# Side-chain replacements in a minibinder against a glutaredoxin domain-containing protein

Target, a glutaredoxin domain-containing protein from Chloroflexota: MPNTEQPPADGVAIVYTHPTCGYCVLLKEDLSKDQIEYREIDVSKEPEKWSEVERLSGGDKITPVMVTATGEVEIGYKGIGCNYG

Starting minibinder: SPNEKVEEIIGIFEKLRRGGLDDPDAMGKVLGQLAKIAEDDEDAKAAYKFIKNIIIKNIKQQAKKFKKKKKKN

In silico complex, binder last:
Amino acid sequence: MPNTEQPPADGVAIVYTHPTCGYCVLLKEDLSKDQIEYREIDVSKEPEKWSEVERLSGGDKITPVMVTATGEVEIGYKGIGCNYG
Amino acid sequence: SPNEKVEEIIGIFEKLRRGGLDDPDAMGKVLGQLAKIAEDDEDAKAAYKFIKNIIIKNIKQQAKKFKKKKKKN
């Protein structure tokens, strides 16, 4: 099955990040360059949000994870992320 | 005095490079560290951007080798 989620209610992509992960920096730079609006959830500040990351990623504590404005789930930056599990 | 942030960025990258640019978790975490050091200094940003491009190129070349092993299970 395609990795999909209900689209965010306000049509704004959601990106789960960790401050020690450079792939999160790269993803945010790409989104800004493409003028894509997103809301960032920093899992180091909201550790309870790891449960959402694990649900979206199929069990991994991995960042970045993005839910696009249309509900597509993208795990990692170009398929590569930082693991915290 | 010389720009200490630029020197720090170069030193961290040099250490990573000597260890071999073949650990995507380590490369990602170093890149995050460098981005943080550079966030408020334009000379440090220039050094970071140069190193970032080297790391990105290396990651793209090695991505298939370092992806999680989920395709085998």

All structures and binding outcomes described here were predicted by computation, and none was measured.

1. The first variant changed the starting design from D to E at position 25, K to I at position 67 and K to Q at position 68. It was predicted to bind far worse, and the starting design was retained. Binder D25, in helix 2, had donated or accepted a hydrogen bond at the backbone of target N83. In helix 3, K67 had only grazed target K78 and G79, and K68 had no persistent contact. The variant could not be placed reliably on the target. The longer glutamate may have been a poor fit for the backbone bond, but the three replacements were not tested separately.

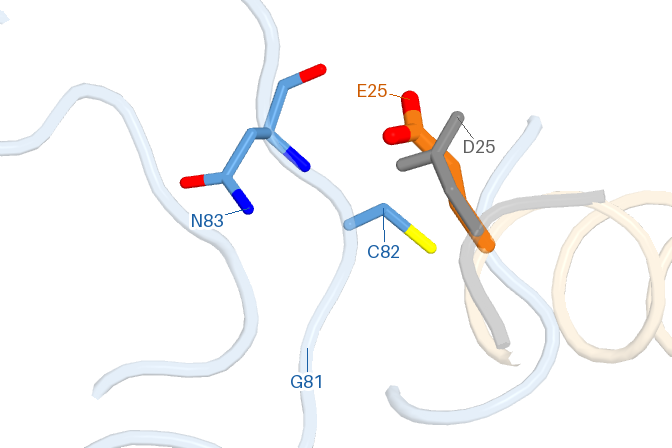
D to E at binder position 25 near target G81, C82 and N83, with the old side chain in gray, the new one in orange and target residues in blue. Only one of the repeated predictions is pictured each time, with dashes for its possible hydrogen bonds; the text counts only contacts that most of the models share.

2. Replacing K with D at position 60 was predicted to be beneficial, and this variant became the best design so far. The lysine, in helix 3, had made no lasting contact with the target, whereas the aspartate formed a salt bridge with target K78. Reversing the charge probably helped by presenting an acid to this basic loop residue. The gain came despite the loss of packing between binder A35 and target V25.

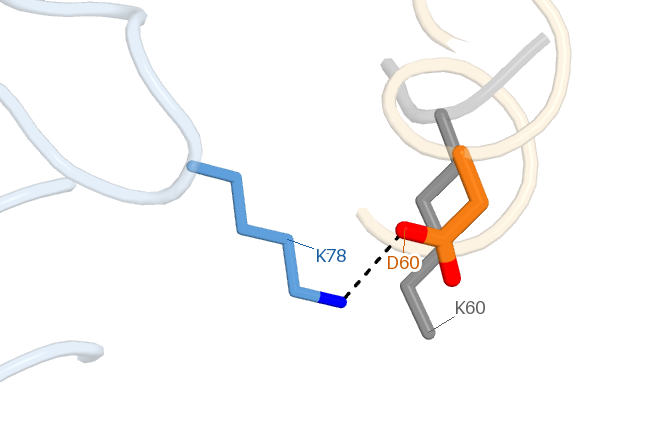
K to D at binder position 60, shown with target K78.

3. Three replacements were made in helix 3: Y to F at position 48, I to L at position 59 and D to E at position 60. Predicted affinity was lower than for the best design so far, and none was kept. Binder Y48 had lightly touched target V25 and E29, and the phenylalanine, lacking the hydroxyl, held neither contact. L59 lay against target Y23 and I80 as the isoleucine had, and E60 preserved the salt bridge with target K78 while also packing against it. With so little lost, the contacts did not clearly account for the decline.

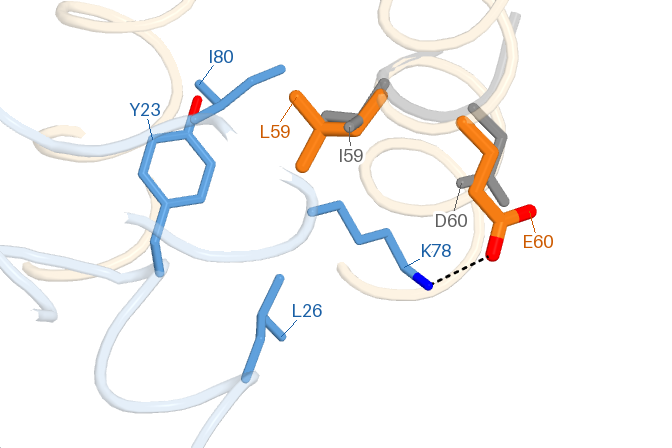
I to L at binder position 59 and D to E at position 60, with target Y23, L26, K78 and I80.

4. A variant with V to S at position 30, K to L at position 36 and Q to L at position 62 was predicted to bind better, and all three replacements were carried forward. Binder positions 30 and 62 had no regular contact with the target before or after. In helix 2, L36 just reached target P19, which the lysine had not steadily done. Elsewhere, binder M27 gained packing against target Y23, and binder I59 against target Y77. A broader nonpolar interface may explain the improvement, although no single replacement could be credited.

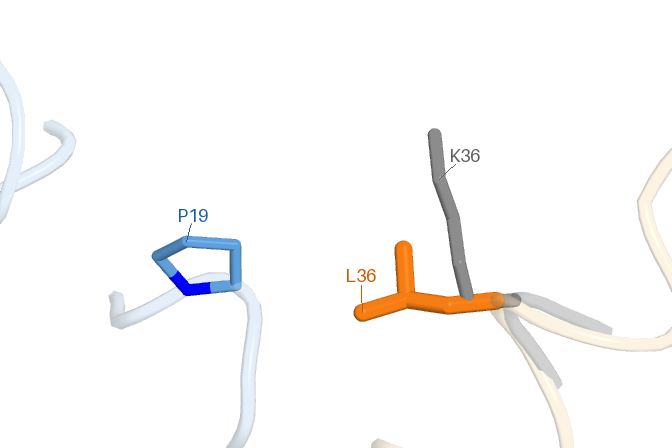
K to L at binder position 36, shown with target P19.

5. Changing R to Q at position 17, Q to I at position 33 and K to E at position 65 was predicted to be neutral, and the best design so far stood. Binder position 17 in helix 1 and position 65 in helix 3 did not engage the target with either side chain. I33 brushed target T20 much as the glutamine had, and binder I59 lost its packing against target Y77. The replacements lay at or beyond the edge of the interface, which probably explains why even a charge reversal was tolerated.

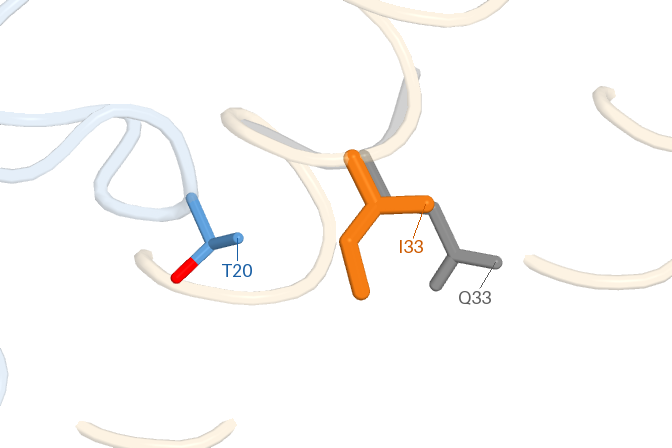
Q to I at binder position 33, shown with target T20.

6. The next variant combined L to E at position 31, I to G at position 59 and D to E at position 60. By the model it was much less likely to bind, and it was discarded. Binder L31 had rested on target G22 and L26, I59 on target Y23, Y77, K78 and I80, and D60 had paired with target K78. No dependable binding geometry emerged for the variant. Putting a charge against a nonpolar patch and removing the side chain at position 59 were both plausible causes, and glycine may also have weakened helix 3. Glutamate at position 60 had maintained the salt bridge in variant 3, making it a less obvious cause.

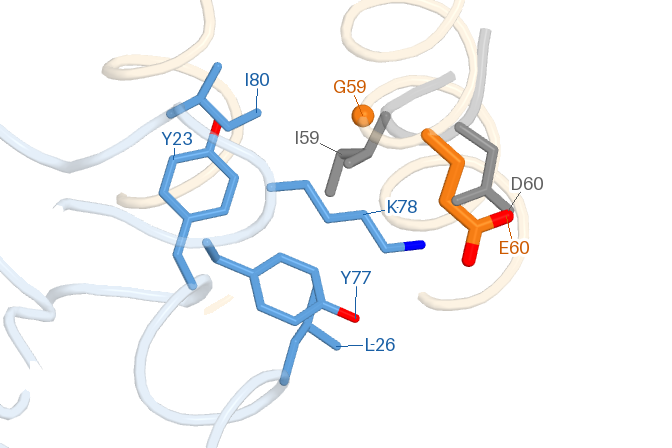
I to G at binder position 59 and D to E at position 60, overlaid on the earlier design's pose with target Y23, L26, Y77, K78 and I80.

7. Helix 2 received M to E at position 27, Q to P at position 33 and A to V at position 35. The combination was predicted to be strongly deleterious and was not kept. Binder M27 had packed against target Y23, while Q33 and A35 had made faint contact with target T20 and V25, respectively. The model could not settle on a position for this binder. Proline lacks the amide hydrogen needed within a helix and may have distorted helix 2, though the charge beside target Y23 or the added bulk near V25 could also have contributed.

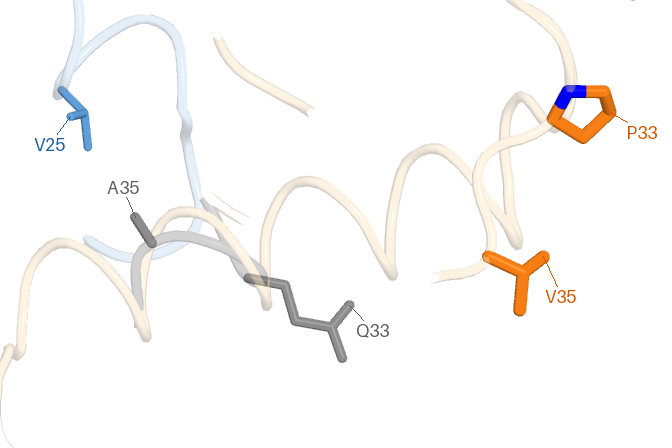
A to V at binder position 35 and Q to P at position 33, superimposed on the earlier design's pose with target V25.

8. With M to V at position 27, Q to I at position 33 and L to I at position 34, predicted affinity was higher, and the variant became the best design so far. Binder V27 touched target Y23 more lightly than the methionine had, I33 remained at the fringe of target T20, and position 34 stayed out of contact. The larger changes occurred elsewhere. Binder L36 now packed against target P19, and binder Y48 both packed against and hydrogen-bonded to target E29. Binder G28 lost a backbone hydrogen bond to target Y23, I56 its packing on target L26, and I59 its packing on target Y23. This exchange suggested a small, favorable shift of the binder, which could not be assigned to one replacement.

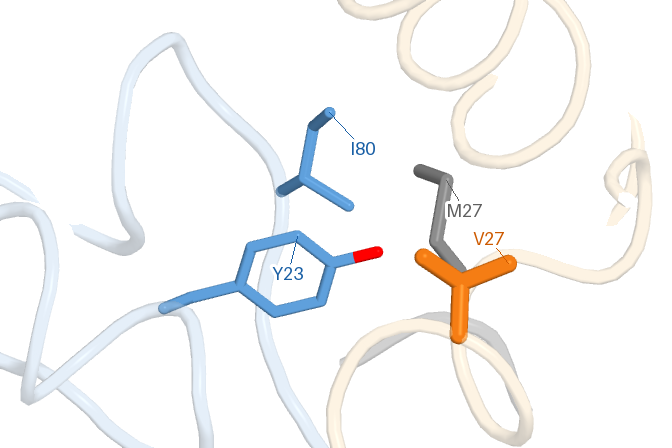
M to V at binder position 27, with target Y23 and I80.

9. Replacing N with A at position 58, Q with K at position 61 and F with A at position 66 left predicted affinity about the same, and the best design so far was retained. Binder positions 58 and 61 made no sustained contact in either design. F66 had covered target I62, G79, I80 and G81, and the alanine gave up this patch. Binder Y48 also lost packing on target E29, as did I59 on target K78 and I80. New packing of binder P24, I56 and I59 against target I80, L26 and Y23, respectively, may have compensated for the missing ring.

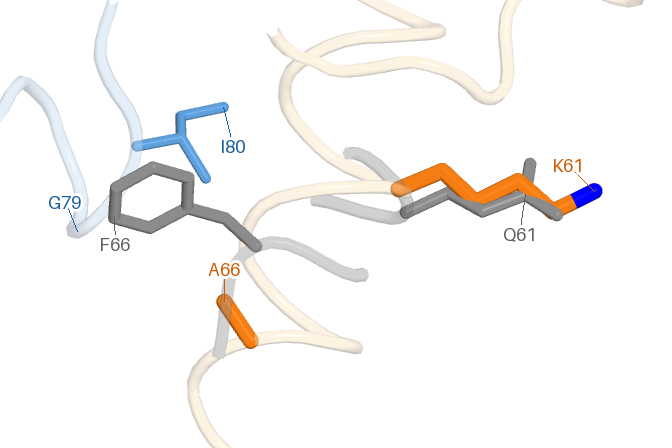
F to A at binder position 66 and Q to K at position 61, with the old binder laid onto the new pose beside target G79 and I80.

10. A variant carrying L to A at position 31, A to I at position 35 and L to I at position 62 was predicted to bind far worse and was set aside. Binder L31 had packed against target G22 and L26, whereas the alanine only grazed G22. Binder I35 packed against target V25, as A35 did in the best design so far. Binder position 62 went from light contact with target Y23 and I80 to packing on I80, and binder I55 gained contact with target L26. Loss of the leucine's packing at position 31 was the likeliest cause, although it was not isolated here.

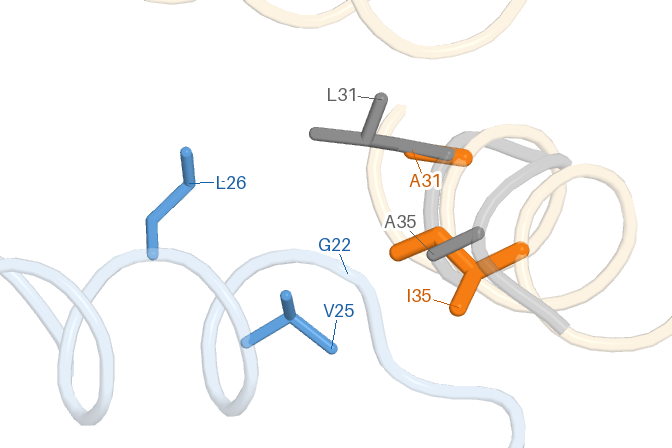
L to A at binder position 31 and A to I at position 35, with target G22, V25 and L26.

11. The single replacement of I with T at position 54 was predicted to be neutral and was not adopted. Neither side chain at this helix 3 position made regular contact with the target, which probably allowed the smaller, more polar residue. Binder Y48 lost its packing against target E29 at no evident cost.

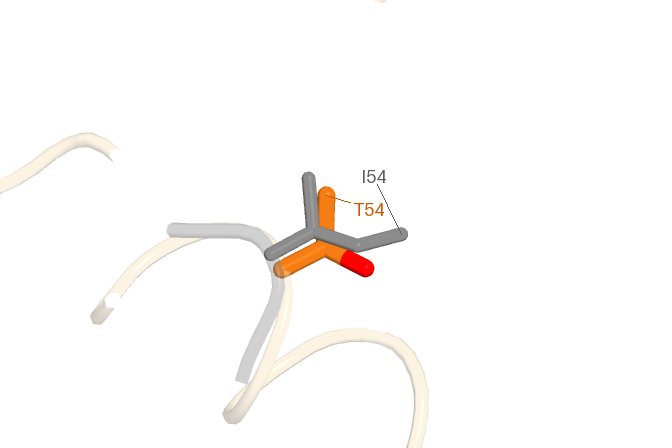
I to T at binder position 54, with no target residue near enough to be drawn.

12. Changing I to V at position 56 gave a variant about as likely to bind, by the model, and the isoleucine was kept. Binder I56 had been in marginal contact with target L26. The valine, although shorter, packed against it, and binder I59 regained contact with target Y77. Either branched nonpolar residue appeared adequate beside this leucine.

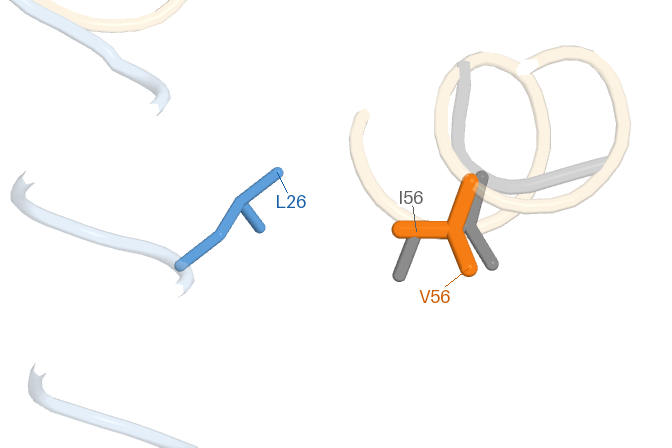
I to V at binder position 56, shown with target L26.

13. The replacements G to F at position 28, K to H at position 52 and K to D at position 70 were together predicted to be highly deleterious, and none was carried forward. Binder G28 had formed a backbone-to-backbone hydrogen bond with target G22. Binder K52 had packed against target L26 and formed a salt bridge with target E29, and binder K70 had paired with target D60. The variant had no reliable predicted placement. A phenyl ring probably could not fit where the two backbones met. Histidine is also mostly uncharged at neutral pH, and aspartate would be expected to repel target D60, so each replacement could have contributed.

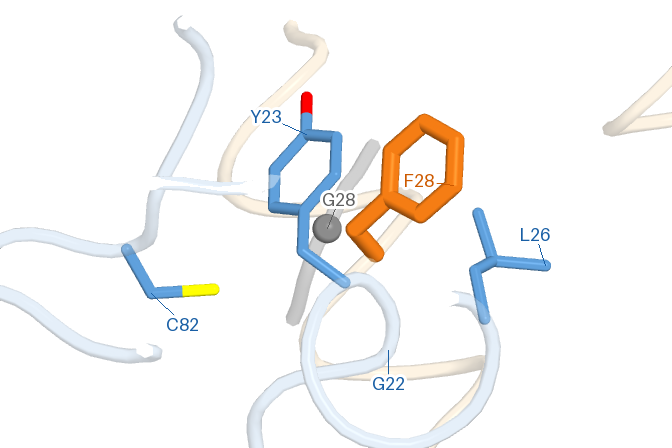
G to F at binder position 28, with target G22, Y23, L26 and C82.

14. When K was changed to F at position 52 alone, the variant was predicted to bind worse, and the lysine was retained. The phenylalanine packed against target V25 and L26 but could not replace the salt bridge with target E29. Binder L31 lost its packing on target G22 and L26, and A35 on target V25, while binder I56 and I59 gained contact with target L26 and Y77, respectively. The ring seemed to displace helix 2 from the target. Lysine probably suited this site because its aliphatic stem could lie on the leucine while its charged tip reached the glutamate.

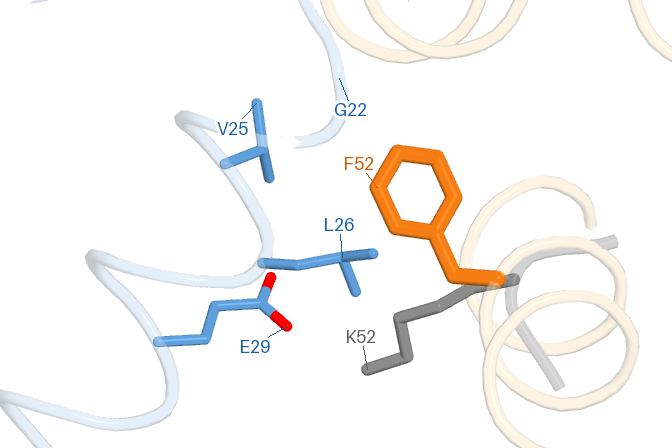
K to F at binder position 52, with target G22, V25, L26 and E29.

15. Replacing L with I at position 31 gave a much lower predicted affinity, and the best design so far was unchanged. Binder I31 still packed against target G22 but no longer against L26, and binder L36 lost its packing on target P19. Because the two side chains have the same size and similar hydrophobicity, the result pointed to shape. Isoleucine branches closer to the backbone and apparently could not span the patch as leucine did.

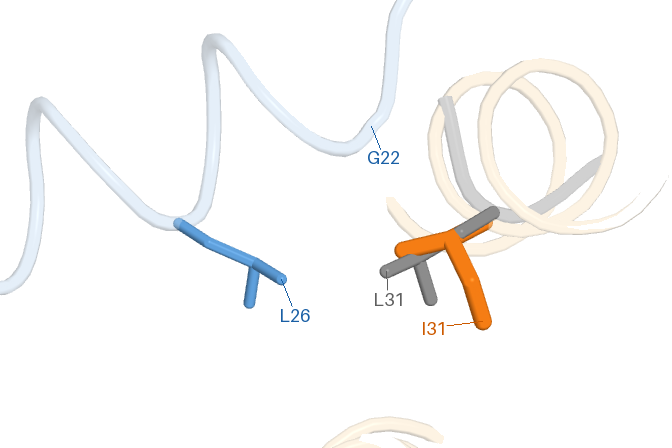
L to I at binder position 31, with target G22 and L26.

16. A variant with P to A at position 24, L to Y at position 31 and A to L at position 63 was predicted to bind much worse and was not kept. Binder A24 preserved the backbone hydrogen bond to target Y23. Y31 packed against target V25 as well as G22 and L26, and L63 against target K78 as well as I80. Binder I33, I56 and I59 also gained packing on target T20, L26 and Y23, respectively. However, binder A35 came away from target V25, and Y48 lost both its hydrogen bond and its packing with target E29. The bulky tyrosine may have disturbed the fit, consistent with a need for leucine's shape at position 31, but the other replacements could not be excluded.

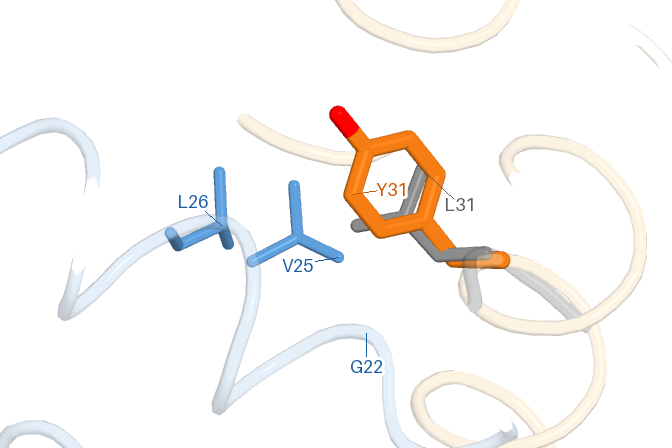
L to Y at binder position 31, with target G22, V25 and L26.

The best design overall was variant 8, which had a confidently modelled interface and was predicted to bind far better than the starting design. It carried M to V at position 27, V to S at 30, Q to I at 33, L to I at 34, K to L at 36, K to D at 60 and Q to L at 62.

Final minibinder: SPNEKVEEIIGIFEKLRRGGLDDPDAVGKSLGIIALIAEDDEDAKAAYKFIKNIIIKNIDQLAKKFKKKKKKN

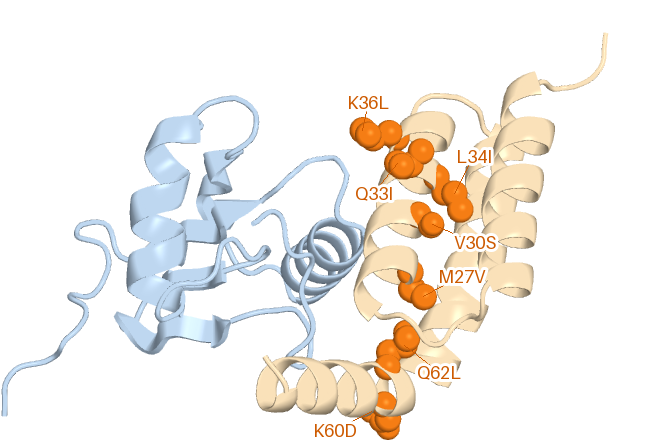
The final complex, with the target in pale blue, the binder in pale orange and the side chains that differ from the start as orange spheres.

The predictions favored a binder whose helix 2 sat closely against the target helix containing G22, Y23, V25 and L26. Leucine at binder position 31 was the clearest preference: every variant that replaced it was predicted to bind far worse, including the one with isoleucine as its only change. Glycine at position 28 appeared to leave room for the backbone bond to target G22. Around these residues, binder P24 bonded to target Y23 through its backbone, D25 and K29 bonded to the backbone of target N83, and K29 lay against target C82 and Y84. Nonpolar A35 and L36 covered target V25 and P19.

On helix 3, the predictions favored charges complementary to the target, with lysine at position 52 for target E29 and aspartate at position 60 for target K78. The latter was the only replacement predicted to be beneficial on its own, although its salt bridge was not among the final design's main contacts. Binder Y48 offered a hydrogen bond to target E29, and K70 a positive charge to target D60. Nonpolar I59, A63 and F66 gathered around target I80, although F66 appeared dispensable and positions 54 and 56 tolerated smaller residues. The predictions argued against changing the shape of position 31 or placing an aromatic ring at position 52. Less certainly, since these came only in combinations, they also disfavored bulk at position 28, proline in the middle of helix 2, glycine at position 59 and acidic residues facing nonpolar or acidic parts of the target.